A minibinder against a VIT domain-containing protein from Glomeromycetes

The target was a VIT domain-containing protein from Glomeromycetes, or possibly one domain of it. All structures and binding changes described here were computed rather than measured.

Target sequence: MSTYGLCFSTEIGINPIPLRNVIIGAKIVDMIAEVTIRQTYKNVERDTIEAFYKFPIYEAAAICEFEVEIDGRKIKGIVKESKEAAKEYTEEVQKGHGAYLLESESEDVFQCSVGNITSGQTVVIKITYVTELKHDSESEKI

Starting binder, 75 residues: EEEEEEEEVEIEFTIENPDEEELEEALAEIIARLRRALKNAPDGEIKIRIKFRNVNYFEFVLRIVRRILRALARA

The binder laid its second strand alongside a target strand, with backbone hydrogen bonds joining its Ile46, Ile48, Ile50 and Phe52 to target Ile28, Ala26, Ile24 and Val22, respectively. Its second helix covered the neighboring, largely nonpolar surface. Each mutant was compared with its parent, the best design at the time, and all substitutions were in the binder.

(1) Arg53→Asp with Phe58→Lys was predicted to be detrimental to binding, and the parent was kept. Phe58, in the second helix, had rested against target Tyr4, Gly5, Gln39 and Phe55. Lysine reached instead to target Pro16 and the Ile17 backbone, while the binder shifted and lost part of its strand pairing. A charge probably suited the aromatic patch poorly, although the loop substitution at 53 may have contributed.

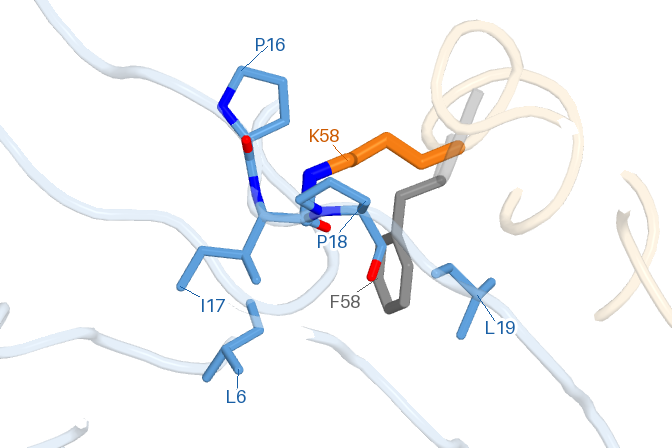
Phe58→Lys near target Pro16 and Ile17, with the old binder overlaid on the new pose (old side chain gray, new orange, target residues blue). Throughout, dashed lines are the polar contacts of just the one model drawn; the discussion ignores those that don't recur across predictions.

(2) Ile64→Leu with Leu69→Ile was expected to leave the complex about as stable, and neither was retained. Both lay in the second helix: residue 64 still touched target Ile24, while residue 69 moved from target Leu133 to Val35 and Tyr129. The strand pairing slipped by two residues, apparently trading one set of backbone bonds for a comparable one.

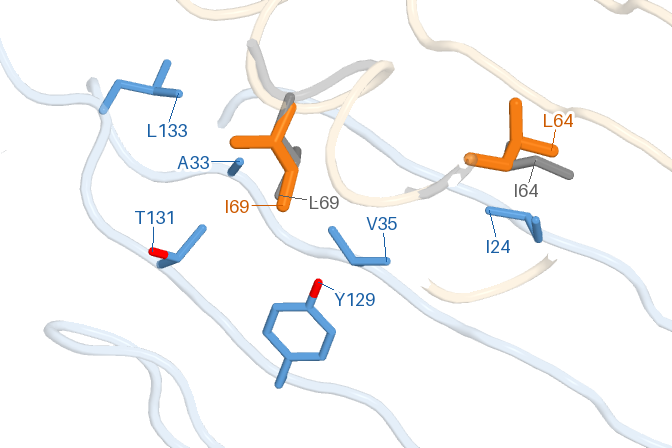
Ile64→Leu and Leu69→Ile among target Ile24, Val35, Tyr129 and Leu133.

(3) In the calculations, Val55→Ala with Ala73→Val left binding essentially unchanged, so the parent stood. The smaller loop residue at 55 nearly lost target Leu19, whereas the larger one at 73 gained target Met31 and Leu133, perhaps in compensation. The strand pairing slipped again.

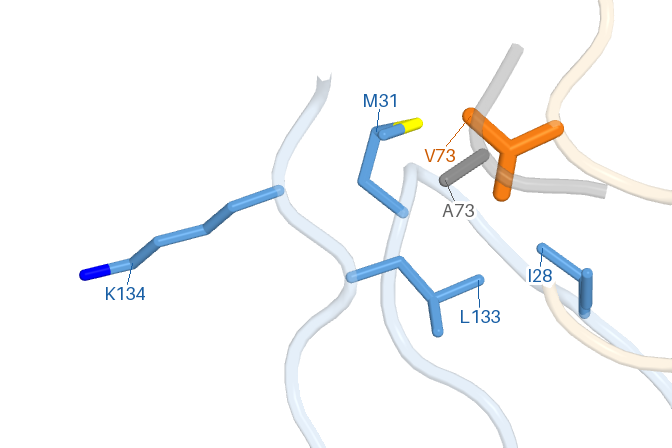
Ala73→Val beside target Met31 and Leu133.

(4) Arg36→Glu with Val55→Leu was predicted to enhance affinity over the parent, and both were carried forward. Leu55 kept the nonpolar contact with target Leu19 and added a backbone hydrogen bond to it, which may have secured the loop. Residue 36, in the first helix, had no lasting target contact in either form, but an effect of its charge reversal could not be excluded.

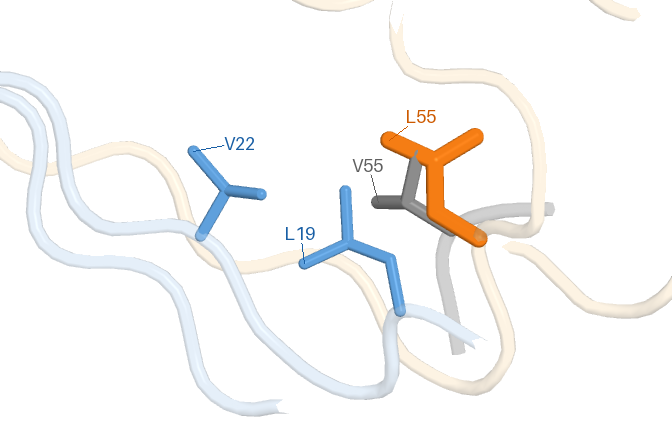
Val55→Leu beside target Leu19 and Val22.

(5) The mutant carrying Phe58→Ser and Arg74→Tyr was modelled as binding more weakly and was set aside. Serine only grazed target Leu19, giving up the ring's contacts with target Tyr4, Gly5 and Phe55. That lost nonpolar surface seemed the likelier cause, since residue 74 had little contact to lose.

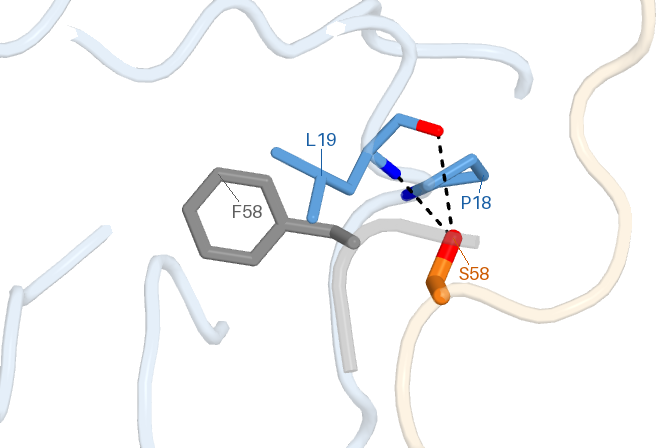
Phe58→Ser near target Pro18 and Leu19, with the old binder overlaid on the new pose.

(6) Together, Glu1→Pro, Leu55→Val, Tyr57→Ser and Val65→Leu were beneficial to predicted binding and defined the new parent. Leu65 met target Ile24 and Ile37, as valine had, and its longer side chain may have filled the space better. Binder Phe52 also gained contact with target Ile24. Pro1 stayed clear of the target, Ser57 brushed target Leu19, and the return to Val55 gave up the recently added backbone bond. No single substitution could be credited.

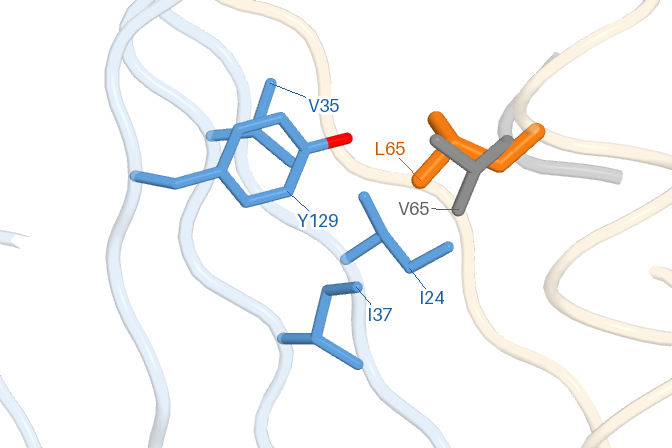
Val65→Leu among target Ile24, Val35 and Ile37.

(7) Glu45→Gln, Glu59→Asp, Leu65→Ala and Arg66→Ile were expected to weaken the complex and were dropped. Alanine scarcely reached target Ile24 and lost Ile37, plausibly leaving a cavity. The shorter Asp59 kept a hydrogen bond to the target Tyr4 backbone but lost those to Thr3. Gln45 lost target Lys27, while residue 66 still lay against target Tyr58.

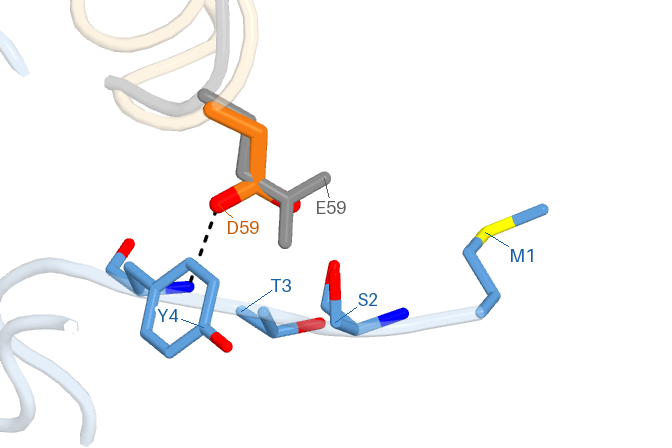
Glu59→Asp beside target Ser2, Thr3 and Tyr4.

(8) The computed binding was about the same after Glu45→Gln, Ile46→Met, Lys47→Leu and Ile50→Val, so the parent remained. Along the strand, Met46 lost its packing against target Ile28, and contact with target Lys27 passed from residue 45 to Leu47. Residues 46 and 50 kept their backbone bonds, which may explain the tolerance.

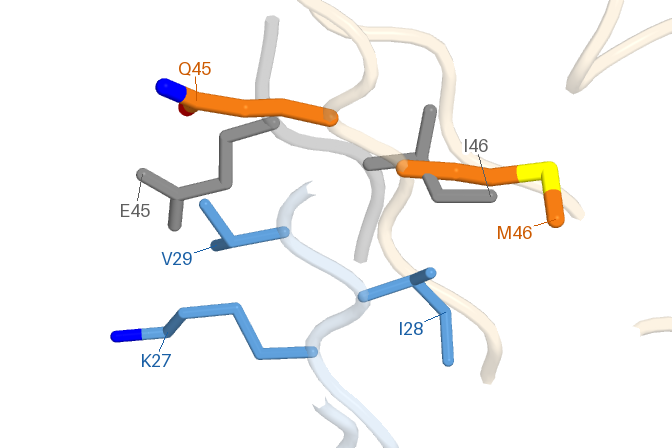
Ile46→Met and Glu45→Gln along target Lys27, Ile28 and Val29.

(9) Ile50→Leu with Ala73→Phe was predicted to preserve the parent's affinity and was not adopted. Leu50 added packing against target Ile24, and Phe73 extended beyond target Leu133 to Asp30 and Met31. Binder Ile48 no longer packed against target Ala26, and the added bulk brought no evident net benefit.

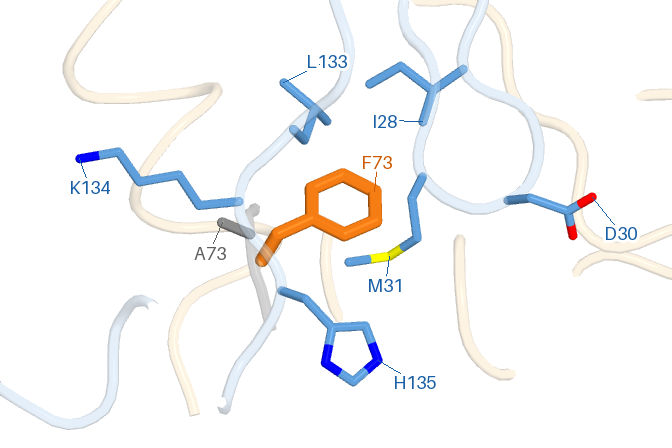
Ala73→Phe beside target Asp30, Met31 and Leu133.

(10) The mutant with Gly44→Ala, Glu45→Gln, Phe58→Leu and Arg74→Glu was modelled as binding much like the parent, which was kept. Leu58 held target Tyr4, Gly5 and Gln39, though not Ile37 or Phe55, suggesting that a sizeable aliphatic group could stand in for the ring. Gln45 retained target Val29, and residues 44 and 74 stayed peripheral.

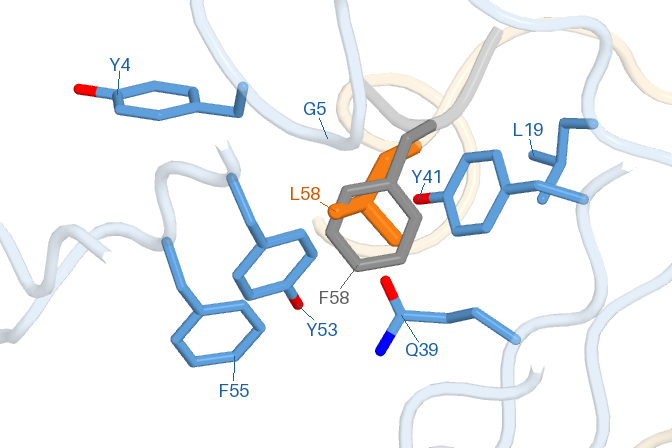
Phe58→Leu among target Tyr4, Gly5, Gln39 and Phe55.

(11) Leu38→Phe with Glu45→Arg was neutral for predicted binding and went no further. Phe38 reached from the first helix to target Ile28, which leucine had only skimmed. Arg45 lost target Lys27 but kept Val29, so a negative charge at 45 appeared dispensable.

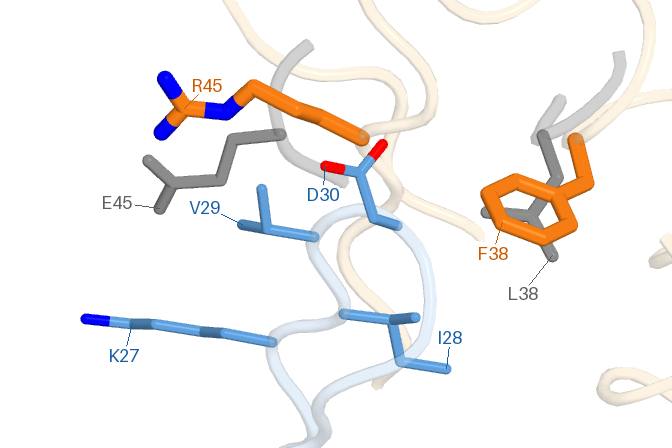
Glu45→Arg and Leu38→Phe near target Lys27, Ile28 and Val29.

(12) Glu45→His with Arg74→Gly was expected to leave the strength of the complex much as it was, and the parent stayed. Histidine likewise kept target Val29 without Lys27, and residue 74 had no persistent target contact before or after.

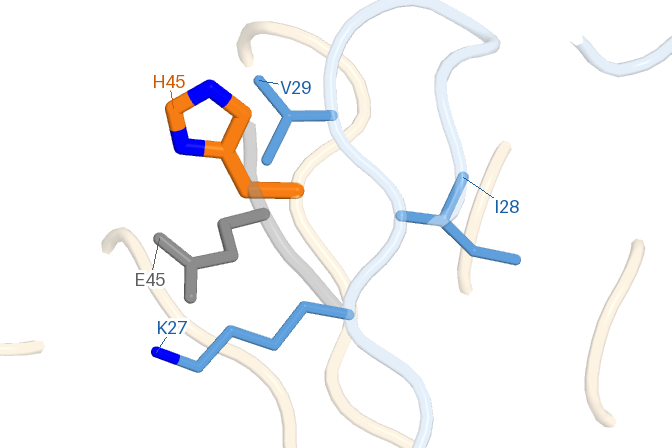
Glu45→His beside target Lys27 and Val29.

(13) In the calculations, Lys47→Met, Phe52→Glu, Arg66→Lys and Arg70→Thr greatly weakened binding, and all were discarded. Phe52 had covered target Val22 and Ile24 and bonded to the Val22 backbone. Glutamate did neither, and strand pairing also failed at binder Ile46 and Ile48, plausibly because a carboxylate is costly to bury on nonpolar surface. Met47 touched target Gly25 and Lys66 formed a salt bridge with target Glu140, evidently too little to compensate. Thr70 made no lasting contact.

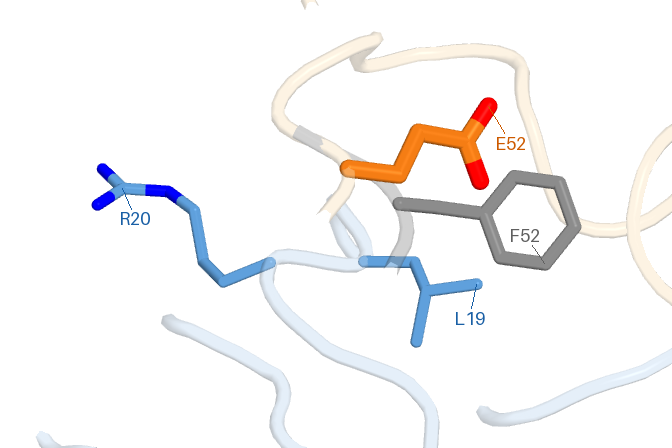
Phe52→Glu near target Leu19 and Arg20, with the old binder overlaid on the new pose.

(14) Leu38→Glu, Ile48→Ala, Phe58→Tyr and Glu59→Tyr were predicted to reduce affinity sharply relative to the parent, which was retained. Ala48 kept its backbone bond but lost packing against target Ala26 and Ile28, and Glu38 lost leucine's light contact with the latter. Tyr59 forfeited the hydrogen bonds to target Thr3 and Tyr4. Tyr58 stayed in its patch and bonded to target Gln39 and Tyr53, so the damage may have lain in the other substitutions.

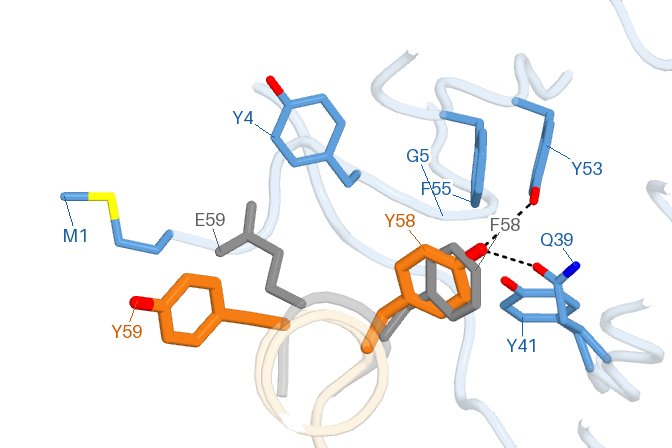
Phe58→Tyr and Glu59→Tyr among target Met1, Tyr4, Gln39 and Tyr53.

(15) The mutant with Ile46→Tyr and Asn54→Tyr was modelled as binding less tightly and was not kept. Tyr46 preserved the contacts with target Ile28, and Tyr54 gained a backbone bond to target Arg20. Packing between binder Ile48 and target Ala26 was lost, but neutral mutants had lost it too, so the contacts did not explain the result.

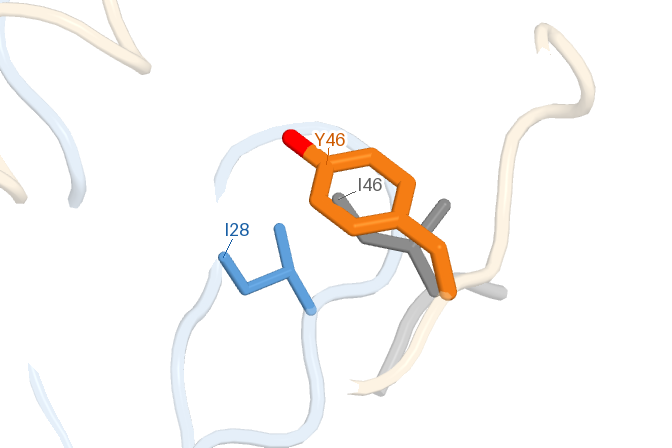
Ile46→Tyr beside target Ile28.

(16) Glu45→Gln with Arg53→Pro was predicted to benefit binding, and this mutant became the parent. Gln45 kept target Val29 and lost Lys27. Pro53 only brushed target Arg20 and Asn21, but binder Val55 gained a backbone bond to the former and packing against the latter, even as binder Glu59 shed some contacts. Proline restricts the backbone and may have shaped the loop favorably, although it was never tested alone.

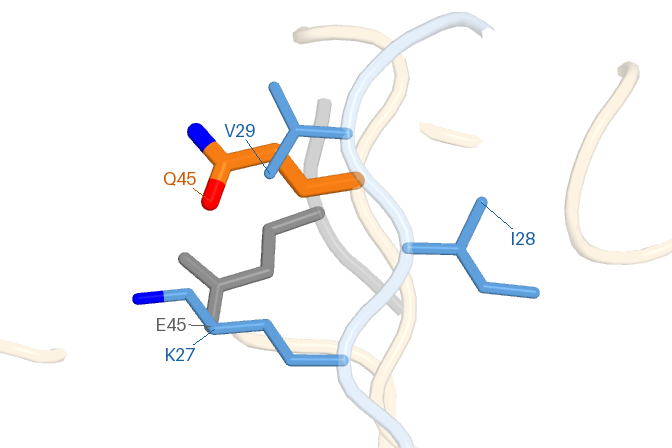
Glu45→Gln beside target Lys27 and Val29.

(17) Arg49→Leu with Arg63→Asp was expected to leave the complex about equally stable, and the parent was kept. Leu49 made only glancing contact where arginine had lain against target Ile23, while binder Leu62 gained target Tyr4, possibly offsetting the loss. Residue 63 remained outside the interface.

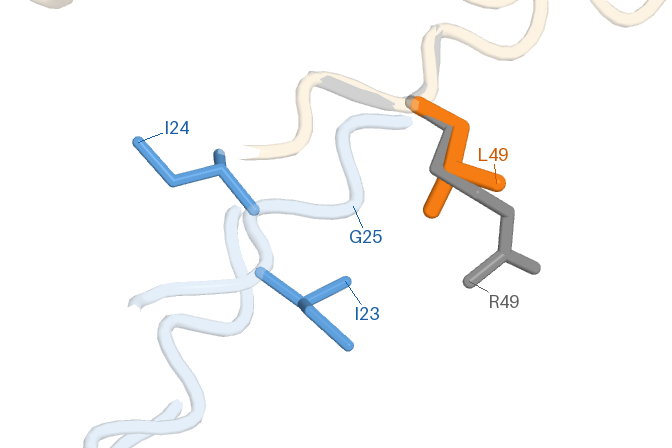
Arg49→Leu along target Ile23, Ile24 and Gly25.

The best design was mutant 16, which carried Glu1→Pro, Arg36→Glu, Glu45→Gln, Arg53→Pro, Tyr57→Ser and Val65→Leu. Its predicted binding was far better than that of the starting design, and its interface was modelled with confidence.

Final binder: PEEEEEEEVEIEFTIENPDEEELEEALAEIIARLREALKNAPDGQIKIRIKFPNVNSFEFVLRILRRILRALARA

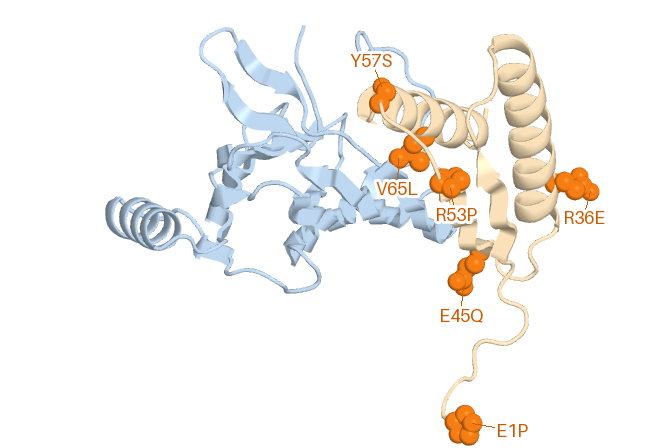
The final complex, with the target pale blue, the binder pale orange and side chains that differ from the start as orange spheres.

The predictions favored a binder that paired a strand with target residues 22 to 28 and covered the adjoining surface with nonpolar side chains. Binder positions 46, 48, 50 and 52 supplied the backbone bonds, with Ile48 packed against target Ala26 and Ile28, and Phe52 against target Val22 and Ile24. A loop containing Pro53 and Val55 extended the pairing to target Arg20. On the helix, the preference was for a large hydrophobic residue at 58, phenylalanine or leucine, facing target Tyr4 and Gly5, and for leucine at 65 over target Ile24 and Ile37. Binder Val61, Leu62 and Leu69 completed this face, and Arg70 formed a salt bridge with target Asp136.

Positions 45 and 73 accepted varied side chains, and extra bulk at the margins brought no clear predicted gain. The predictions disfavored mutants that placed a charge at 52 or 58, or a small residue at 48, 58 or 65, as well as the one with tyrosines at both 46 and 54. Because every mutant combined substitutions, these preferences for individual positions remained inferences.